# Reading mutations in a nanobody against SycE

The target is SycE from Criblamydiaceae, a type III secretion chaperone, and the binder is a nanobody.

Target sequence: MNAQQDIKKIFHDLMTQKQGQVFLCSKDMTLRVFDDGSKLSMSCPVYFGSNYLPASVRDAIKKNPPFGSQFSLKTYFIVDEEHYRIFLNYIGSTEELTNMKFFRLMKEFEFMVEEWRIFLDEHDKQDLIYIWKNR

Starting nanobody: QVQLQESGGGLVQAGGSLRLSCAASGSSFSPGAMGWYRQAPGKEREQVAGIYLDGRTKYADSVKGRFTISRDNDTVYLQMNSLKPEDTAVYYCAASLVVFINKPPDYSYWGQGTQVTVSS

In silico complex, binder last:
Amino acid sequence: MNAQQDIKKIFHDLMTQKQGQVFLCSKDMTLRVFDDGSKLSMSCPVYFGSNYLPASVRDAIKKNPPFGSQFSLKTYFIVDEEHYRIFLNYIGSTEELTNMKFFRLMKEFEFMVEEWRIFLDEHDKQDLIYIWKNR
Amino acid sequence: QVQLQESGGGLVQAGGSLRLSCAASGSSFSPGAMGWYRQAPGKEREQVAGIYLDGRTKYADSVKGRFTISRDNDTVYLQMNSLKPEDTAVYYCAASLVVFINKPPDYSYWGQGTQVTVSS
């Protein structure tokens, strides 16, 4: 099945509803249209802690990352402290959003999610090394 | 990193109105939360209002019904009506790149502040 054709169907279904949500299992991504159809959000997890969120990870999400200039999307984080998860979030306008622009938007967001996953995983490892070296 | 610039402060008579604005710039992020704090001389800084990127708002009890927070992308506004001398303070814009589920934002970025003075 063609991934771009699947995304076109998803986009069409969301835009006709003016308020709706879909979860893309294969991408671990939540897509949402809200505010009477004028806003689109995308959300993906970027960090999974086991029983706490390390200080290095909490600090890293408050600063511009080294890869930030590669992307045009402006994002923010949602932190679920109860389940030790961090989500990358995007909210933008649906105005003049076409199927092709939506596909490009999703692909840029997915790539950004992967960059954050790698970056935060490296910070988690640095915390463990620091603790051991200072014992 | 995120830079915040307040404007709109000044001197106004009791019962009057002012509108504050604050623009966030210099980042690849859209702040997930923005808000207004104030500090009067000899008092602790207090939150006046907050707004999330998804539109949710919060207000201090002392300003409910008189103040309205709103947001357009990375610019936040505070409409202050029916001003009282007790509202005299330095007002600070604040922003967080992070939104917590079930607790207030931990604001990491702050403006330099704008003075609001309400005369009787």

Numbering runs sequentially along each chain rather than following an antibody scheme. The site comprised a target strand, Y76 to D80, the loop residues flanking it, and a neighboring helix-and-loop stretch from I61 to S69. The starting nanobody laid CDR3 along the strand, with CDR1 near target N64 and T75.

All structures and outcomes here are computed predictions, and none was tested experimentally. Each trial was compared with the incumbent, the best design up to that point.

## Trial 1: F29L and S30R

In CDR1, F29 packed against target K63, N64, P65, F77 and W116, while S30 hydrogen-bonded to target T75, backbone to backbone. The predicted direction for binding with F29L and S30R was steeply downward.

The variant could not be placed reliably on the target. A smaller side chain at 29 or a positive charge near target K74 might have been responsible.

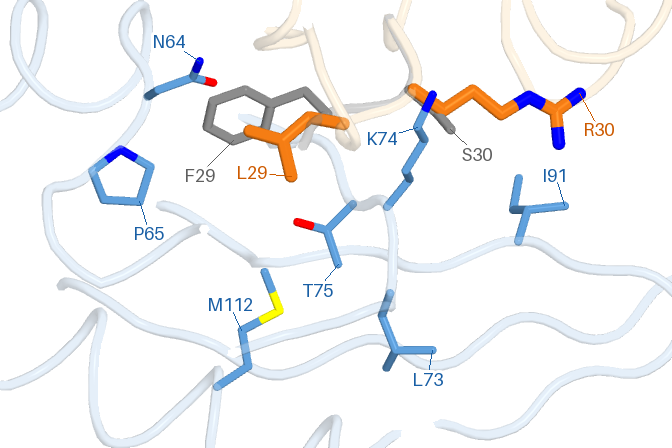
F29L and S30R, laid onto the earlier pose near target N64, P65, K74 and T75, with old side chains gray, new ones orange and target residues blue. Each close-up shows one of several predicted models, with close polar atoms joined by dashes; the text counts only contacts that most of the models share.

## Trial 2: G26R and K103G

G26 in CDR1 grazed target N64, and K103 in CDR3 packed against target E81 and formed a salt bridge with it. The G26R/K103G variant behaved as a compromised binder in the model.

Neither new residue kept a steady contact, and binder S27 lost its hydrogen bond to target N64. Removing the salt bridge was a plausible cost, though its share was not isolated.

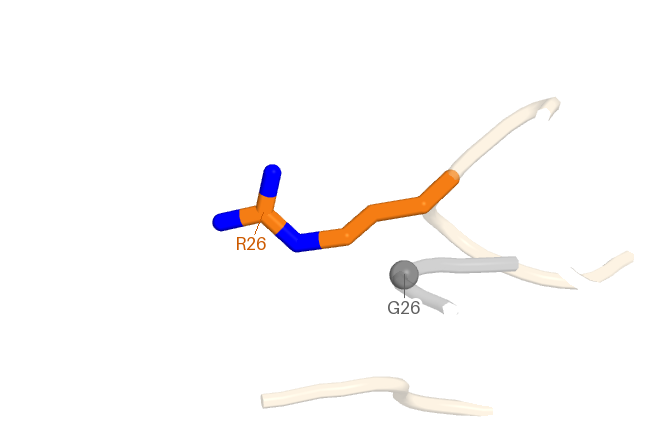
G26R, with no target residue close enough to be drawn.

## Trial 3: S28N and D106E

S28 in CDR1 brushed several target residues, including N64, P65 and G68. D106 in CDR3 formed a salt bridge with target K62. Against the incumbent, the S28N/D106E variant won on predicted affinity, and both mutations were carried forward.

N28 packed against target G68 and hydrogen-bonded to its backbone, whereas E106 only grazed K62. Binder F29 lost its packing on target K63 and F77. The longer reach of asparagine may have helped, but neither mutation could be credited alone.

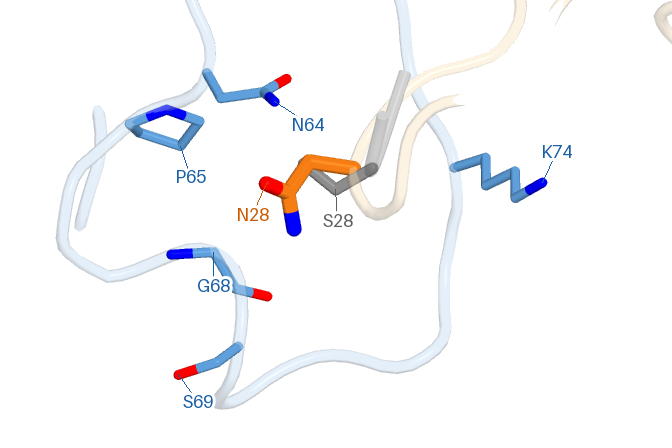
S28N beside target N64, P65, G68, S69 and K74.

## Trial 4: N28S, G32A and K103G

Binder N28 held target G68, G32 in CDR1 lay lightly against target Y76, and K103 paired with target E81. With N28S, G32A and K103G together, predicted binding went down sharply.

No dependable pose emerged. Crowding at 32 and the loss of polar contacts were both possible causes.

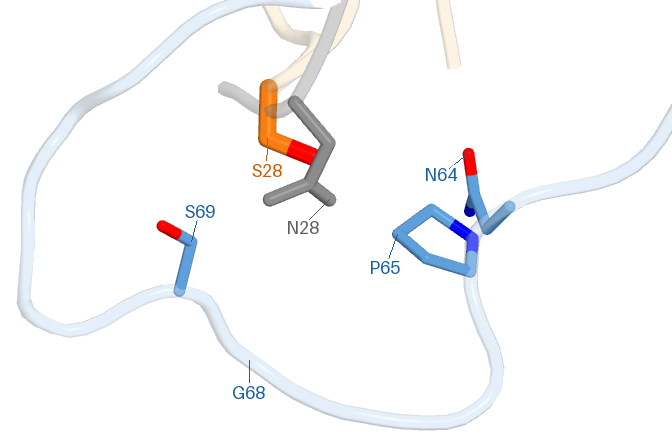
N28S near target N64, P65, G68 and S69.

## Trial 5: G32L and L97R

Binder G32 skimmed target Y76. L97 in CDR3 packed against target K62 and made a backbone hydrogen bond with target F77. G32L with L97R was predicted to be highly unfavorable for binding.

The model again found no convincing placement. Leucine may have been too bulky at 32, and arginine at 97 may have been repelled by K62.

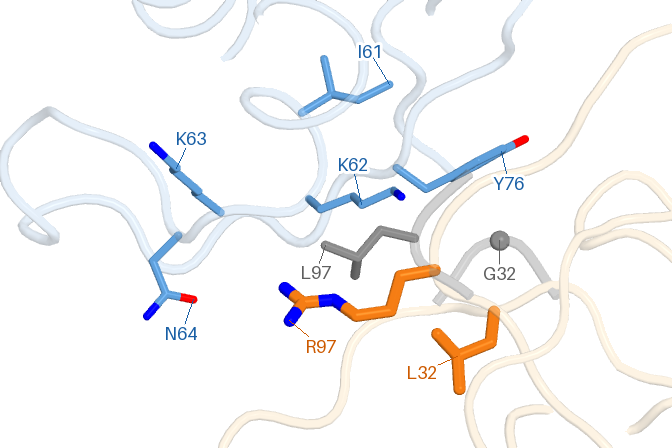
L97R and G32L near target I61, K62, K63, N64 and Y76.

## Trial 6: S27A

S27 in CDR1 now made only glancing contact with target K74. Relative to the incumbent, S27A seemed to favor complex formation in the model, and it was kept.

A27 lightly touched target N64 and K74, while binder N28 lost its hydrogen bond to target G68. These contacts did not explain the gain.

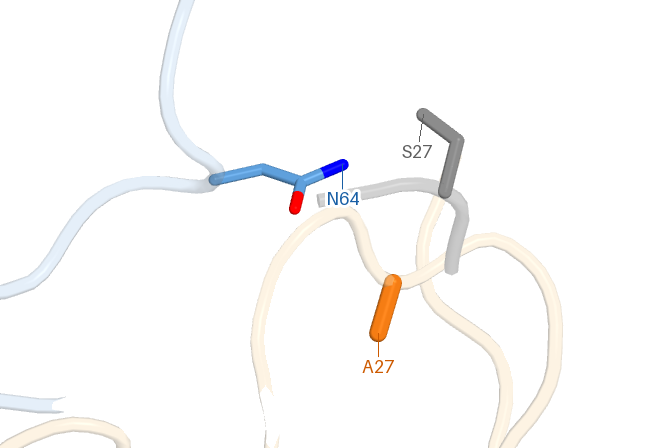
S27A near target N64, with the old binder laid onto the new pose.

## Trial 7: L53R

L53 in CDR2 packed against target Y76 and I91. For L53R, the predicted direction of binding was strongly downward.

The nanobody adopted a different pose, with R53 against target F23. The hydrophobic patch that suited leucine probably could not accommodate a long, charged side chain.

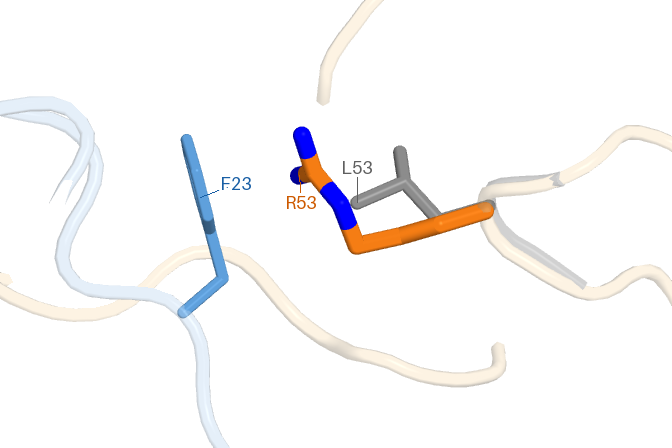
L53R near target F23, with the old binder laid onto the new pose.

## Trial 8: S30D, L97P and Y109F

Binder S30 packed against target K74 and bonded to the T75 backbone. L97 touched target K62, Y76 and F77, and Y109 in CDR3 hydrogen-bonded to the backbone of target K62 and N64. The S30D/L97P/Y109F variant behaved as an improved binder in the model and became the incumbent.

D30 kept the contacts of serine, P97 retained the K62 packing and the backbone bond to F77, and F109 packed against target K63. Binder V98 gained packing on F77, and binder S108 bonded to the K62 backbone. Proline may have stiffened CDR3, and aspartate may have complemented K74, but their effects were not separated.

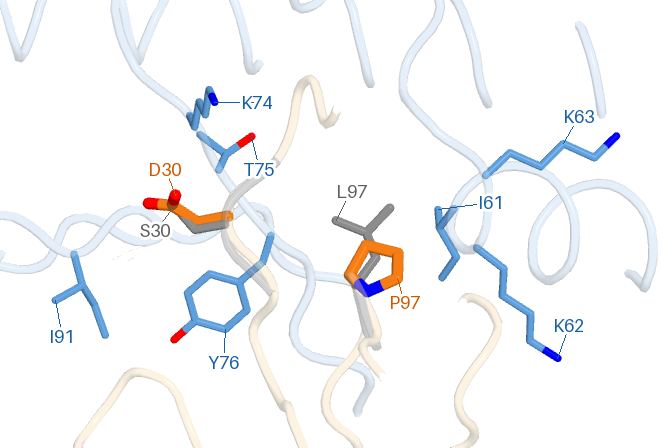
L97P and S30D near target K62, K74, T75 and Y76.

## Trial 9: A27G, F29I and V99L

The backbone of binder A27 now bonded to target K74, and F29 packed against target N64 and P65. V99 in CDR3 rested on target Y76 and formed backbone bonds with F77 and V79. Against the incumbent, the A27G/F29I/V99L variant lost heavily on predicted affinity.

L99 preserved the contacts of valine, but G27 lost the K74 bond and I29 shifted from P65 toward target K63. Binder N28 traded its P65 bond for bonds to target F71, L73 and T75. This suggested that a rearranged CDR1 contributed to the loss.

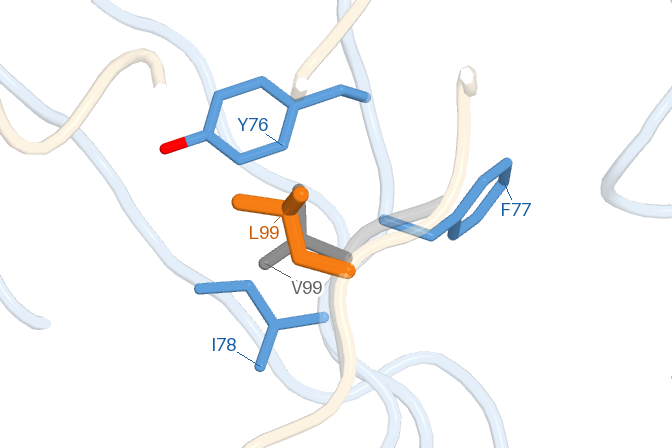
V99L beside target Y76, F77 and I78.

## Trial 10: D30E, E106R and F109A

Binder D30 contacted target K74 and T75, E106 formed a salt bridge with target K62 in this incumbent, and F109 packed against target K63. With D30E, E106R and F109A, predicted binding fell a long way.

E30 kept the same contacts, R106 paired with target E81 instead, and A109 made no lasting contact. Binder A27 and N28 also lost hydrogen bonds. Giving up both the K62 charge pair and the aromatic packing was a likely cause.

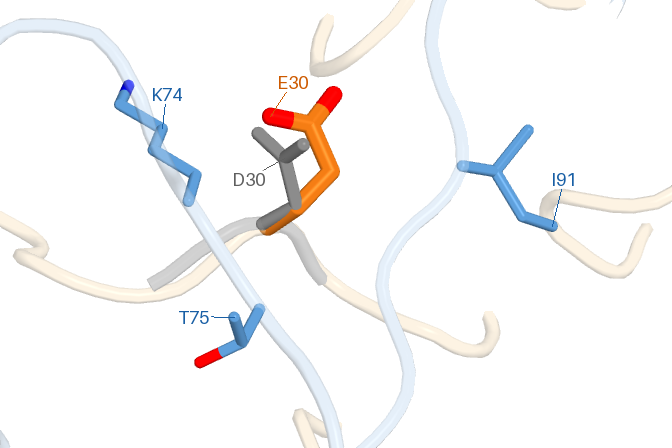
D30E near target K74, T75 and I91.

## Trial 11: N28S

Binder N28 packed against target N64, P65, G68 and S69, with hydrogen bonds to N64 and P65. N28S alone was predicted to be about neutral for binding, so N28 stayed.

S28 kept the backbone bond to N64 and the packing on P65 and G68. The extra contacts of asparagine apparently mattered little here, which cautioned against crediting it for trial 3 or blaming its removal for trial 4.

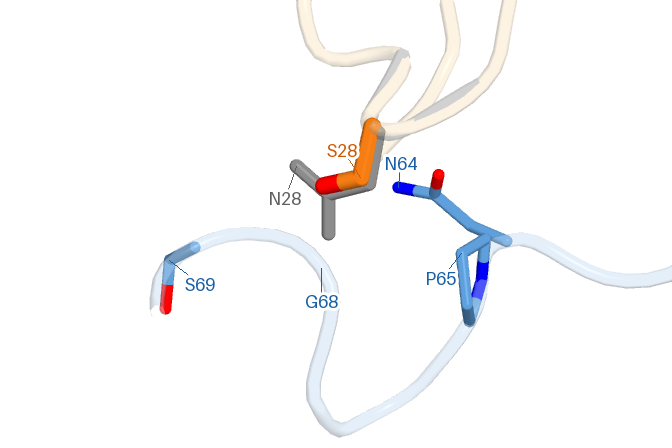
N28S beside target N64, P65, G68 and S69.

## Trial 12: E106W

Binder E106 formed a salt bridge with target K62. Relative to the incumbent, E106W seemed to disfavor complex formation in the model.

W106 packed against K62, and binder D54 gained contact with target F34. Packing apparently did not replace charge pairing, consistent with the loss seen in the variant carrying R106.

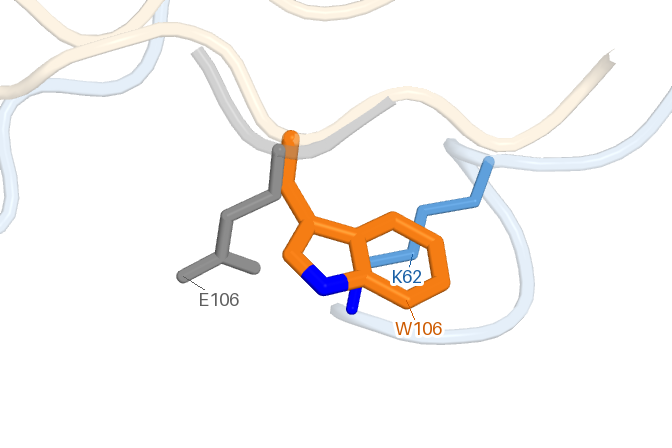
E106W beside target K62.

## Trial 13: G32M

Binder G32 made only slight contact with target Y76. The predicted direction for binding with G32M was sharply downward.

M32 packed against Y76, but binder V99 lost its own packing there, and binder V98 lost contact with target V79. The added side chain probably displaced CDR3. Lack of room would also fit the losses in the variants carrying A32 and L32.

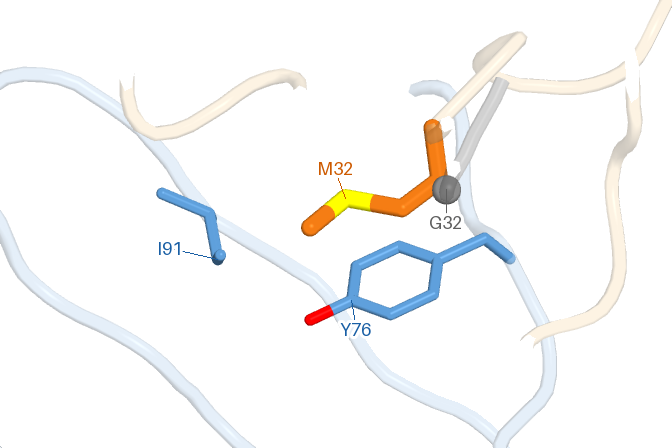
G32M near target Y76 and I91.

## Trial 14: F29L

Binder F29 packed against target N64 and P65. The F29L variant behaved as a weaker binder in the model.

L29 touched target K63 and N64 but left P65. Binder A27 lost its bond to target K74, and binder N28 formed new bonds to target G68 and T75. The shift resembled that in the I29 variant, suggesting that the aromatic ring helped position CDR1.

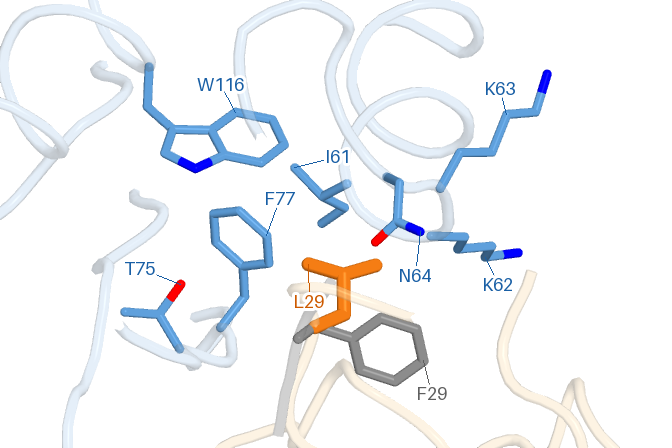
F29L near target K63, N64, F77 and W116.

## Trial 15: F100Y

F100 in CDR3 packed against target V79 and E81. Against the incumbent, the F100Y variant roughly tied on predicted affinity and was not adopted.

Y100 made the same contacts. The ring presumably did the work, and the hydroxyl found no evident partner.

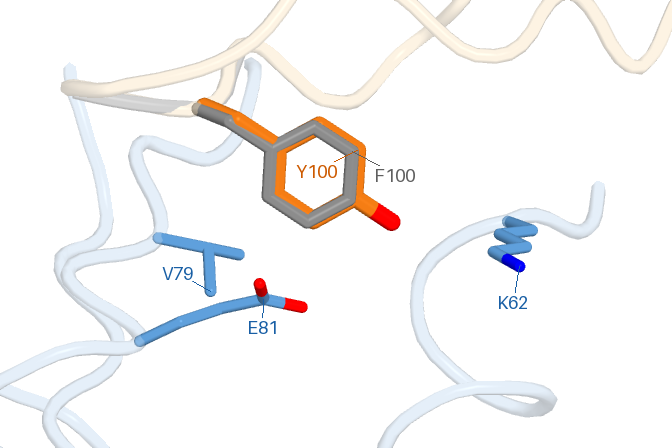
F100Y near target K62, V79 and E81.

## Trial 16: F109Y

Binder F109 packed against target K63. With F109Y, predicted binding stayed about where it was, and F109 was retained.

Y109 hydrogen-bonded to the target K62 backbone, while binder N28 lost its P65 bond and G68 packing. Either ring seemed acceptable, so Y109F was probably not the main source of the gain in trial 8.

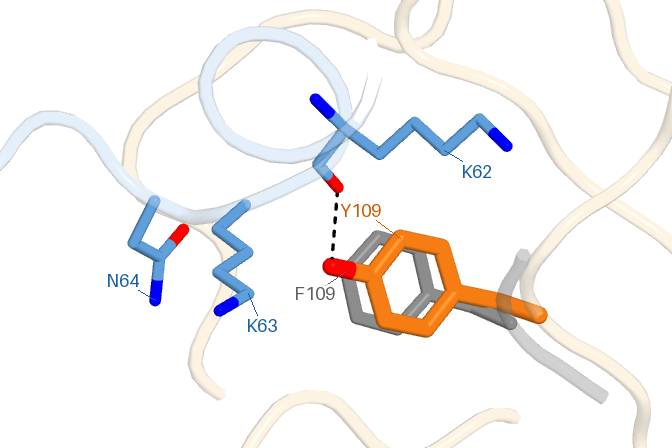
F109Y near target K62, K63 and N64.

## The final design and what the predictions favor

The best design came from trial 8 and carried S27A, S28N, S30D, L97P, D106E and Y109F. It had a confidently modelled interface and was predicted to bind far better than the starting nanobody.

Final nanobody: QVQLQESGGGLVQAGGSLRLSCAASGANFDPGAMGWYRQAPGKEREQVAGIYLDGRTKYADSVKGRFTISRDNDTVYLQMNSLKPEDTAVYYCAASPVVFINKPPEYSFWGQGTQVTVSS

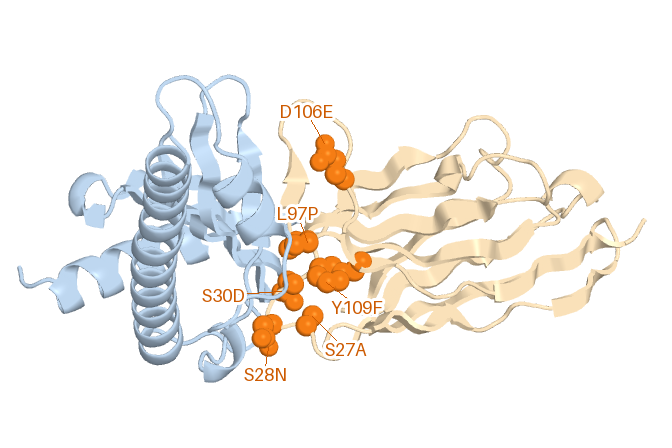
The final complex, with the target pale blue, the binder pale orange and the side chains that differ from the start as orange spheres.

The predictions favored a CDR3 whose residues 97, 99 and 101 paired through their backbones with target F77 and V79. Nonpolar side chains from P97 to I101 covered that strand and its surroundings, with phenylalanine or tyrosine serving at 100 and likewise at 109. An acidic residue at 106 suited target K62. Binder K103 complemented target E81, although it was never changed alone.

Elsewhere on the binder, the predictions favored phenylalanine at 29 against target N64 and P65, hydrophobic leucine at 53 against Y76 and I91, and glycine at 32. Alanine was preferred to serine at 27, position 28 accepted asparagine or serine, and D30 sat well beside target K74.

The changes to avoid were bulk at 32, an aliphatic replacement for F29, arginine at 53 and loss of the negative charge facing K62. Arginine at 30 or 97, near target lysines, was also suspect, though each appeared only alongside another mutation.